The target is ATP synthase subunit delta from Coriobacteriales, possibly a single domain of it.

Target sequence: MATSNRMEKDKVETYARTLLEAARAEGREKRDLRALDGLADALGELSDTLKVILERGDEQLLPDIAQRYSALFHAEVDVVAVDVTTAIPLDDDLREEVEEFLTVEYDKPVFVVEHVDPSIIGGIIFNARGERRDASVRTQLENARRVLKAKGGE

Starting minibinder sequence: GPEEARELIAQKNAAVERGKAAPSVTDEEKASFLTLHLQALDIIQGLLKQAEDEGDPDLMAEAEELYDAANPAVIKWWLVVMAKEMQ

Folding the sequences together gives this model.
Amino acid sequence: MATSNRMEKDKVETYARTLLEAARAEGREKRDLRALDGLADALGELSDTLKVILERGDEQLLPDIAQRYSALFHAEVDVVAVDVTTAIPLDDDLREEVEEFLTVEYDKPVFVVEHVDPSIIGGIIFNARGERRDASVRTQLENARRVLKAKGGE
Amino acid sequence: GPEEARELIAQKNAAVERGKAAPSVTDEEKASFLTLHLQALDIIQGLLKQAEDEGDPDLMAEAEELYDAANPAVIKWWLVVMAKEMQ
């Protein structure tokens, strides 16, 4: 018992140092820390199926399982995929507001694909189901110029 | 300065709340909101230039924070406008 507990602590230390050294060699210490924290959180909230996968040593299959889950989700769950373009990245709070709006708009769950394009100056562009809805500052400026030209606004 | 940009951003946020409460949004209100956003960006760009010219990292960080703060109100505004137009 005491020897086994000491061996576990030695393993934990060795793995932690090895992971940090590998991450340092590639300049990704912070990214890898986030990944490890995310894994620890996921392990605390796992479904029974995910726990069984880990217990059986099938974790090398997880990328393929995730890929297949995504394919089944998109084939069987009725969601609307929406491309969303903004001038700066959405924060978590604003992303939630956009998702809530789109869910009401389409009366279905949505899957948001985010794009950042500073050239739109501000605002938001939606593209879903072959329909584009452009509420960007760039388009508002273009519309204002067109109206002024149409009225001869010299 | 930074206080002027904050006031314009606050006016944009207030316009978002008024738009949520109103039955519709007029073309004049849309133009007014666009003007507020462009005025805020103009001030913020001036602050970024000043921070670079003077080598002032605190002003640089503040101007970048203001730039990030100015955009959420525009998105919220258009969510309100589109919701009213779809009713």
């Amino acid at each position: 018992m005491a020897t086994s507990n000491r061996m576990e602590k030695d393993k934990v230390e060795t793995y932690a140092r090895t992971l940090l050294e590998a991450a340092r060699a590639e300049g990704r210490e912070k990214r890898d820390l986030r990944a490890l924290d995310g894994l620890a959180d996921a392990l605390g909230e796992l479904s029974d199926t995910l726990k069984v996968i880990l217990e059986r040593g099938d974790e090398q299959l997880l990328p393929d399982i995730a890929q297949r889950y995504s394919a089944l989700f998109h084939a069987e769950v009725d969601v609307v995929a929406v491309d969303v373009t903004t001038a700066i990245p959405l924060d978590d709070d604003l992303r939630e507001e956009v998702e809530e709006f789109l869910t009401v708009e389409y009366d279905k769950p949505v899957f948001v694909v985010e794009h950042v394009d500073p050239s739109i100056i501000g605002g938001i562009i939606f593209n879903a189901r072959g329909e584009r809805r452009d509420a960007s500052v760039r388009t508002q400026l273009e519309n204002a110029r067109r109206v002024l030209k149409a009225k001869g606004g010299e | 300065g930074p206080e002027e940009a904050r006031e314009l951003i606050a006016q944009k946020n207030a316009a978002v709340e008024r738009g949520k409460a109103a039955p519709s949004v007029t073309d004049e209100e849309k133009a007014s909101f666009l003007t507020l956003h462009l005025q805020a960006l103009d001030i913020i760009q001036g602050l970024l230039k000043q921070a670079e010219d003077e080598g002032d990292p605190d002003l640089m960080a503040e101007a970048e924070e203001l730039y990030d703060a100015a955009n959420p109100a525009v998105i919220k505004w258009w969510l309100v406008v589109m919701a009213k137009e779809m009713q």

All structures and outcomes described here come from computation, not from measurement.

## Candidate 1: L79→R

Binder L79, on helix 3, packs against target E97, V98 and F101. Against the starting design, which is the current lead, the L79→R variant loses heavily on predicted affinity. No reliable bound structure emerges, probably because a long, charged side chain suits this largely hydrophobic patch poorly.

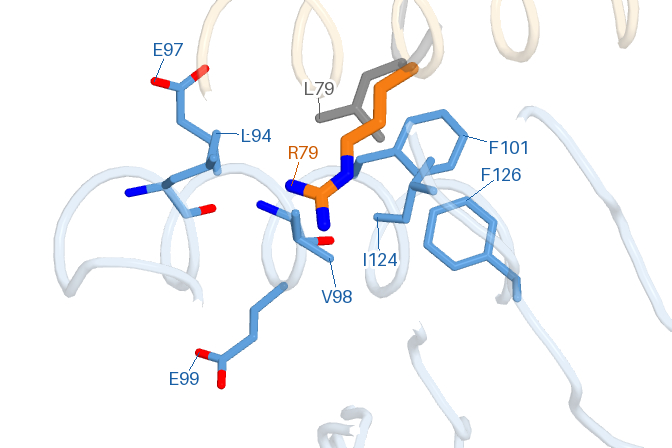
L79→R laid onto the lead's pose, with the old side chain gray, the new one orange and target residues, including E97, V98 and F101, blue. Each close-up shows one of several predicted models, with close polar atoms joined by dashes; the text goes by what most predictions agree on, which may be fewer bonds.

## Candidate 2: K76→H

Binder K76, on helix 3, rests against target L94. Predicted binding of the K76→H variant is weaker than that of the current lead. Its placement is uncertain, but a short, rigid ring may be a poor substitute for lysine's flexible hydrocarbon stem.

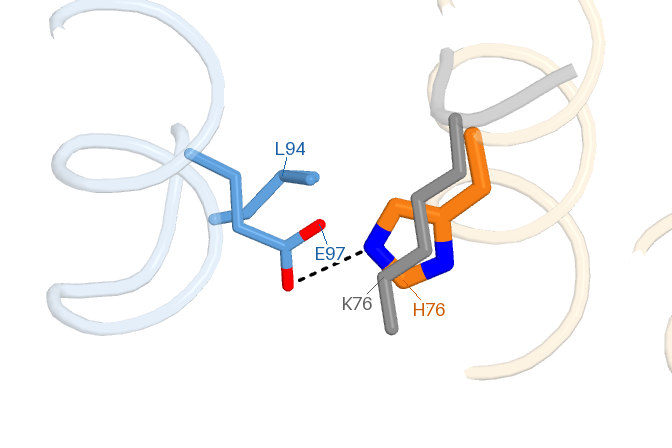
K76→H beside target L94 and E97.

## Candidate 3: Y67→F

Binder Y67, on helix 3, leans on I88 in a target loop. With Y67→F in place, modelled binding stays level. Phenylalanine only grazes I88, suggesting that neither the hydroxyl nor close packing matters much here. Ties, like losses, are not carried forward.

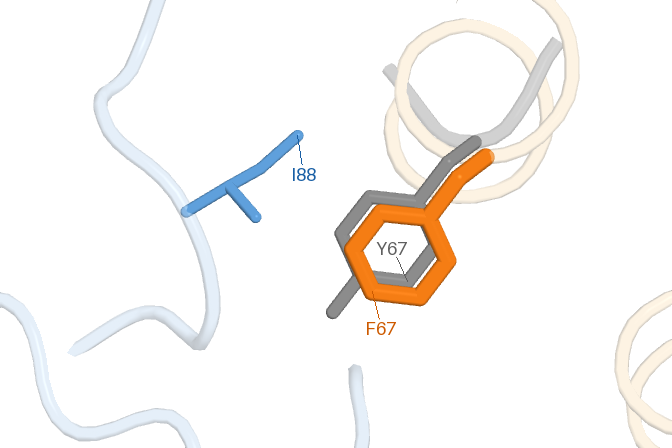
Y67→F beside target I88.

## Candidate 4: V74→A

Binder V74, on helix 3, covers target loop residue G123. Against the current lead, the V74→A variant ties on predicted affinity. Alanine hardly reaches G123, while binder H37 gains a hydrogen bond to the backbone of target I121, which may offset the lost packing.

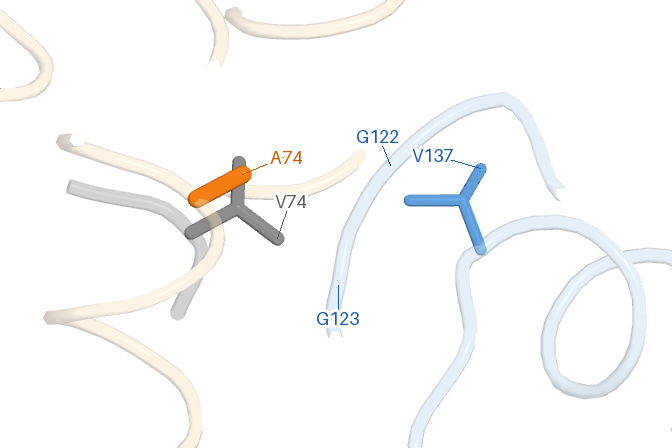
V74→A near target G122, G123 and V137.

## Candidate 5: L79→Y

This edit puts an aromatic ring in place of the binder leucine that meets target E97, V98 and F101. The L79→Y variant is predicted to bind far more weakly than the current lead. It has no dependable pose, and tyrosine's bulk and polar tip plausibly fit the patch badly.

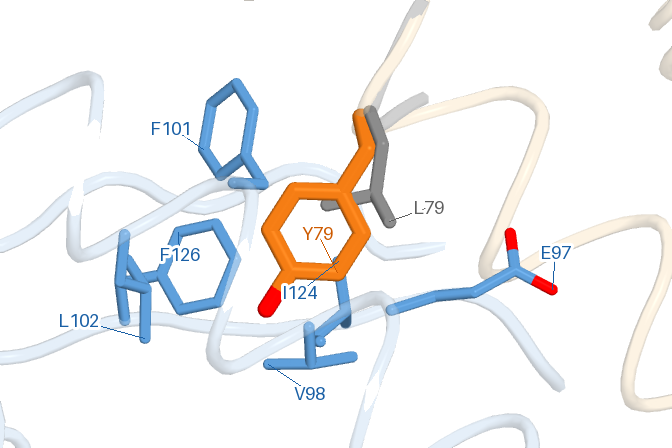
L79→Y laid onto the lead's pose, near target E97, V98, F101 and L102.

## Candidate 6: I75→H

Binder I75, on helix 3, nestles among target T86, L94, G123 and I124. With I75→H in place, computed binding falls sharply. The bound arrangement is unclear, but burying a polar ring in this mostly nonpolar pocket is likely to be costly.

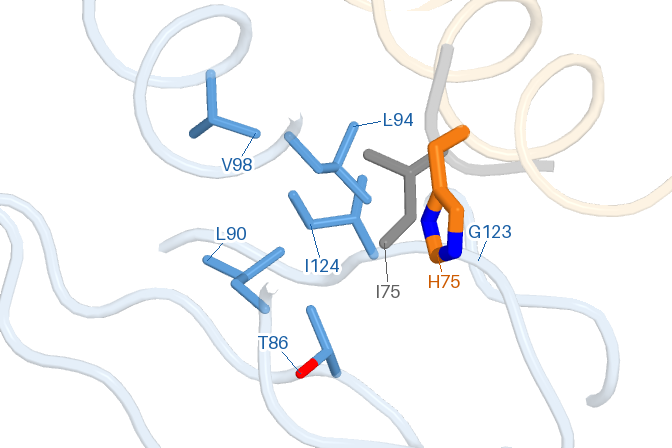
I75→H among target T86, L94, G123 and I124.

## Candidate 7: L38→M

Binder L38, on helix 2, just brushes target V137 and L141. Against the current lead, the L38→M variant ties on expected affinity. Methionine packs against target I121 and L141, and binder L34 now meets L141 too. The extra contact brings no clear benefit, perhaps because ordering a flexible side chain has its own cost.

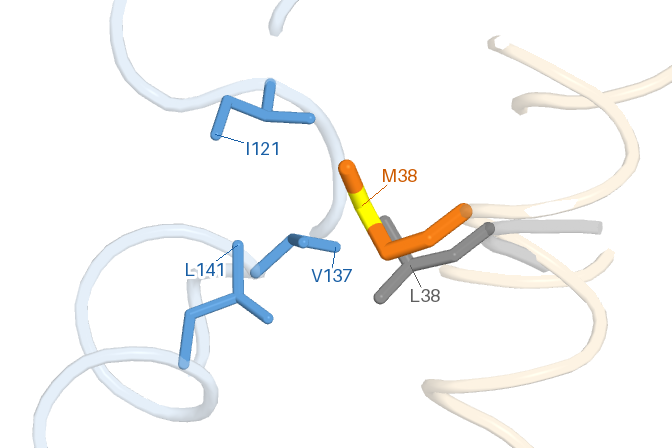
L38→M near target I121, V137 and L141.

## Candidate 8: L34→Y

Binder L34, on helix 2, lies against target Q140. For the L34→Y variant, modelled binding is weaker than that of the current lead. The variant cannot be placed with confidence, so crowding of the target helix by the larger ring is only a possible explanation.

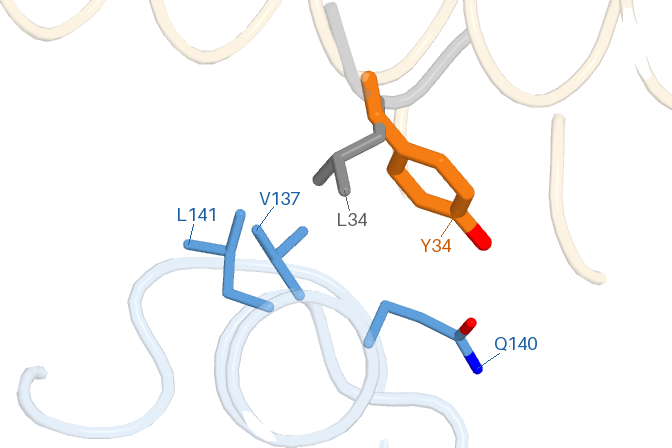
L34→Y near target V137, Q140 and L141.

## Candidate 9: L79→V

This edit shortens the binder side chain facing target E97, V98 and F101 while keeping it nonpolar. With L79→V in place, predicted binding falls, though less than with arginine or tyrosine. Again the pose is unresolved. Together, these edits suggest that the patch needs leucine's reach and shape as well as its hydrophobicity.

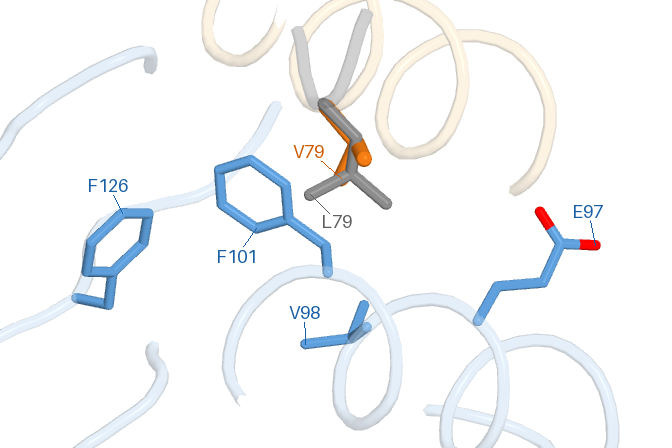
L79→V near target E97, V98, F101 and F126.

## Candidate 10: L34→V

Here a smaller, branched side chain replaces the binder leucine that touches target Q140. Against the current lead, the L34→V variant ties on computed affinity. Valine keeps the Q140 contact, so this position seems to tolerate a smaller aliphatic residue better than a bulky ring.

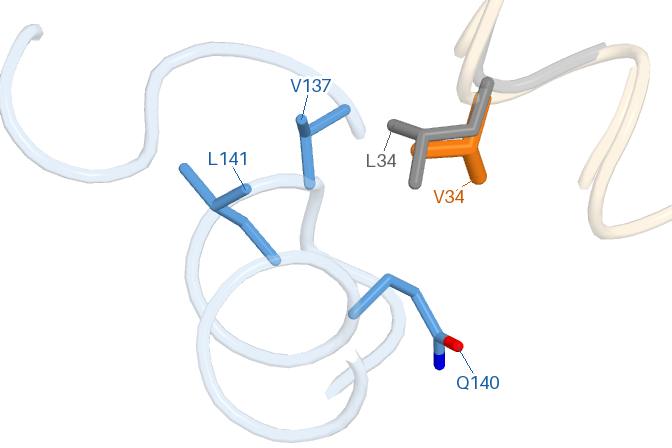
L34→V near target V137, Q140 and L141.

## Candidate 11: K76→Q

This edit removes the charge from the binder residue lying along target L94. The K76→Q variant's predicted binding is on par with that of the current lead. Glutamine preserves the L94 packing and hydrogen-bonds to target E97, suggesting that a fairly long, flexible side chain can serve without a positive charge.

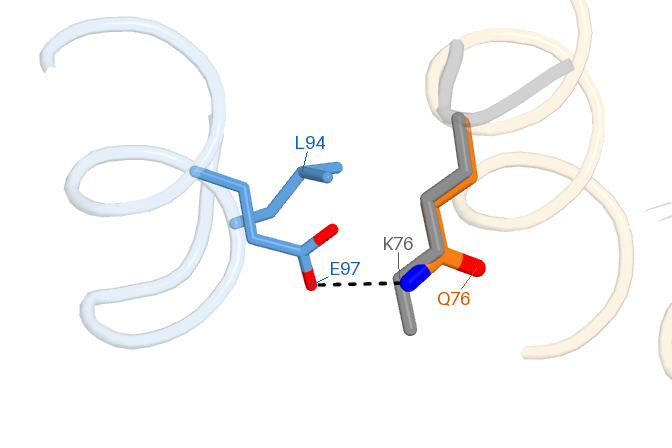
K76→Q beside target L94 and E97.

## Candidate 12: P72→K

Binder P72, on helix 3, makes only glancing contact with target L94. With P72→K in place, predicted binding rises sharply, and this variant becomes the current lead.

Lysine packs against target I88 and L94 and forms a salt bridge with target D91. Elsewhere, binder H37 gains a hydrogen bond to the target's I121 backbone, binder V74 and A83 pick up target G122 and F101 respectively, and binder I75 loses target I124. Lysine probably suits the site because its stem covers hydrophobic residues while its tip pairs with an acid. Removing proline, which lacks a backbone NH, may also steady the helix.

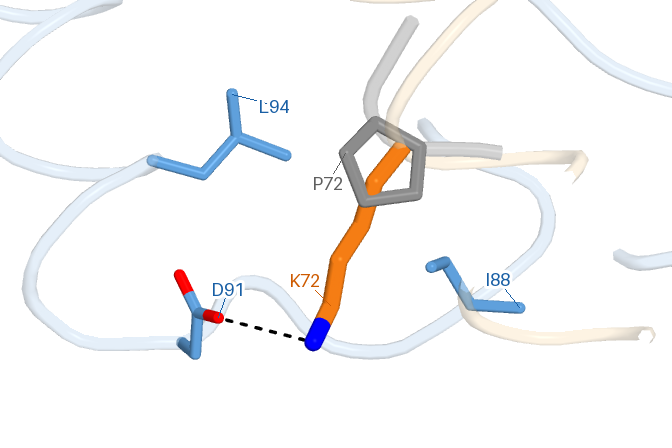
P72→K near target I88, D91 and L94.

## Candidate 13: K76→N

In the lead carrying K72, binder K76 still rests on target L94. Against the current lead, the K76→N variant loses heavily on modelled affinity. Asparagine scarcely reaches target L94 or E97. Since glutamine is tolerated in the starting design and histidine is not, reach and flexibility seem to be what this position needs.

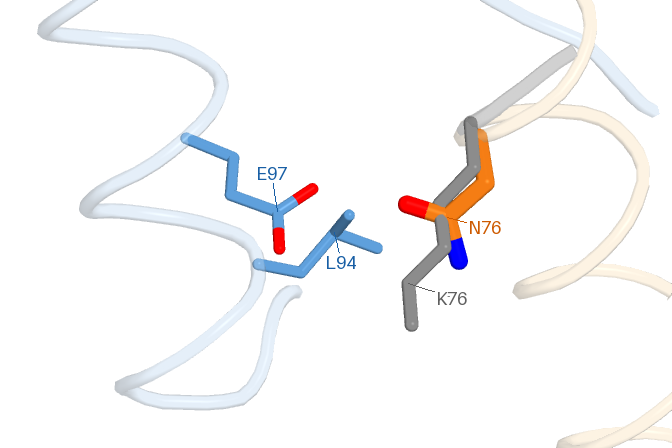
K76→N beside target L94 and E97.

## Candidate 14: H37→L

Binder H37, on helix 2, hydrogen-bonds to the backbone of target I121 and touches target V137. The H37→L variant is expected to bind more weakly than the current lead.

Leucine keeps the V137 contact but cannot make the hydrogen bond, the likely cause of the drop. Binder L34 and V74 also lose target V137 and G122 respectively. Binder Y67 now bonds to the I121 backbone, and binder D68 and I75 gain packing with target I88 and I124 respectively, but these apparently do not compensate.

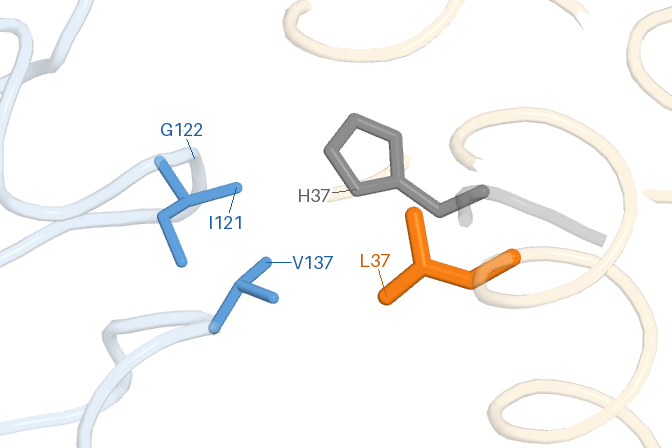
H37→L near target I121, G122 and V137.

## Candidate 15: D68→P

Binder D68, on helix 3, only skims target I88. With D68→P in place, computed binding stays level. Proline touches I88 just as lightly, so this position probably contributes little to the interface.

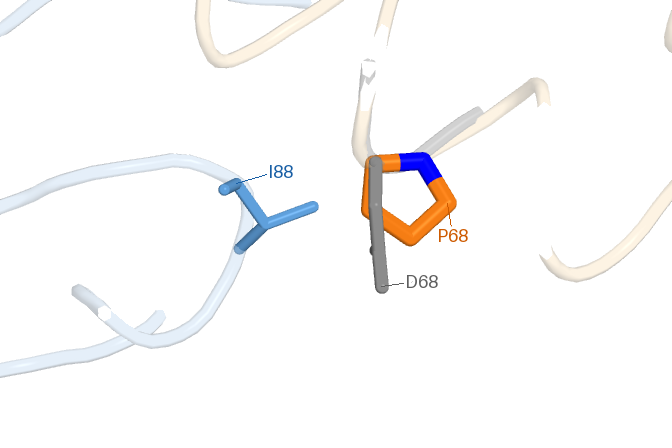
D68→P beside target I88.

## Candidate 16: I75→T

In the current lead, binder I75 contacts target T86, L94 and G123. Against that lead, the I75→T variant loses on predicted affinity.

Threonine keeps target L94, gains I124 and hydrogen-bonds to the G123 backbone, but gives up T86. Binder K72 and V74 lose target I88 and G123 respectively, although binder D68, K76 and M82 gain packing. As with histidine, a more polar residue seems unable to replace isoleucine's hydrophobic fit.

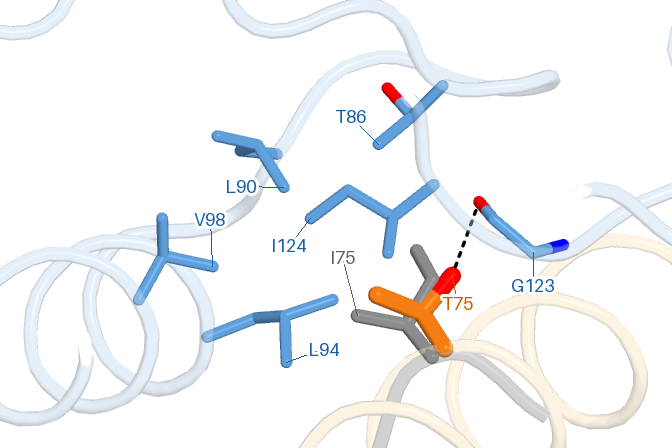
I75→T among target T86, L94, G123 and I124.

## Candidate 17: W78→E

Binder W78, on helix 3, lies against target A135 and Q140 and hydrogen-bonds to Q140. Predicted binding of the W78→E variant is stronger than that of the current lead, so the edit is carried forward.

Glutamate retains the A135 contact and a hydrogen bond to Q140, while binder M82 gains packing with A135. These contacts do not fully explain the improvement, though a smaller polar group may sit more comfortably beside Q140 than a bulky indole.

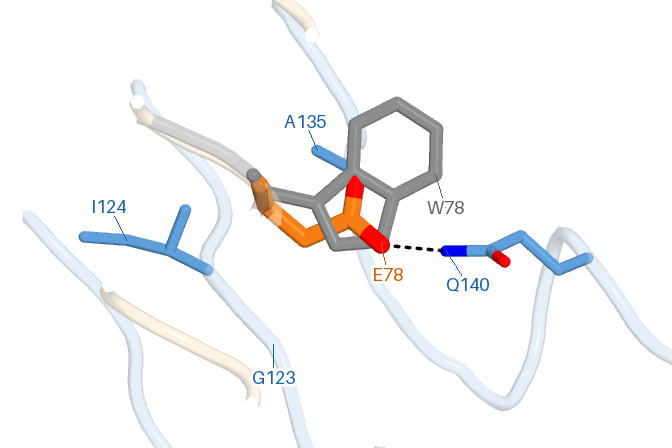
W78→E near target G123, I124, A135 and Q140.

## The final design and what the target favors

The best design in the series is P72→K + W78→E. It has a confidently modelled interface and is predicted to bind far better than the start.

Final sequence: GPEEARELIAQKNAAVERGKAAPSVTDEEKASFLTLHLQALDIIQGLLKQAEDEGDPDLMAEAEELYDAANKAVIKWELVVMAKEMQ

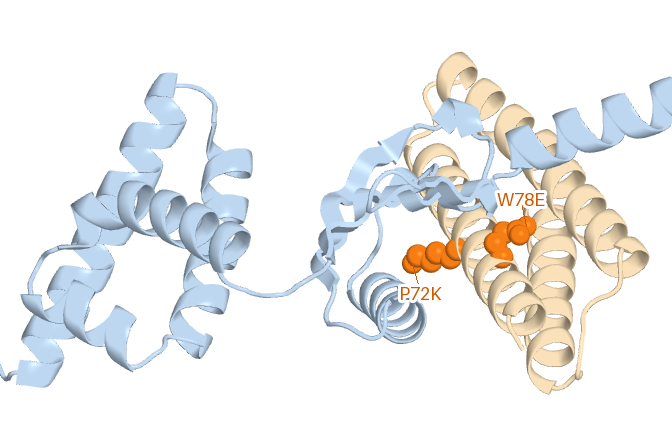
The final complex, with the target pale blue, the binder pale orange and the changed side chains, K72 and E78, as orange spheres.

The predictions favor an interface carried mainly by binder helix 3. Its core needs well-fitted aliphatic side chains: I75 against target T86, L94 and G123, and L79 against target V98 and F101. Binder M82, A83 and M86 extend the packing around F101, though no candidate tests them.

Around that core, the predictions favor lysine at binder position 72 to cover target I88 and L94 and pair with D91, a long, flexible residue at 76, and glutamate over tryptophan at 78, facing target Q140. On helix 2, they favor histidine at 37 to bond with the target's I121 backbone, and a modest aliphatic residue at 34. Binder positions 38, 67, 68 and 74 tolerate the edits tried without predicted gain.

They argue against polar, oversized or shortened replacements at binder positions 75 and 79, proline at 72, asparagine or histidine at 76, tyrosine at 34, and giving up the hydrogen bond at 37.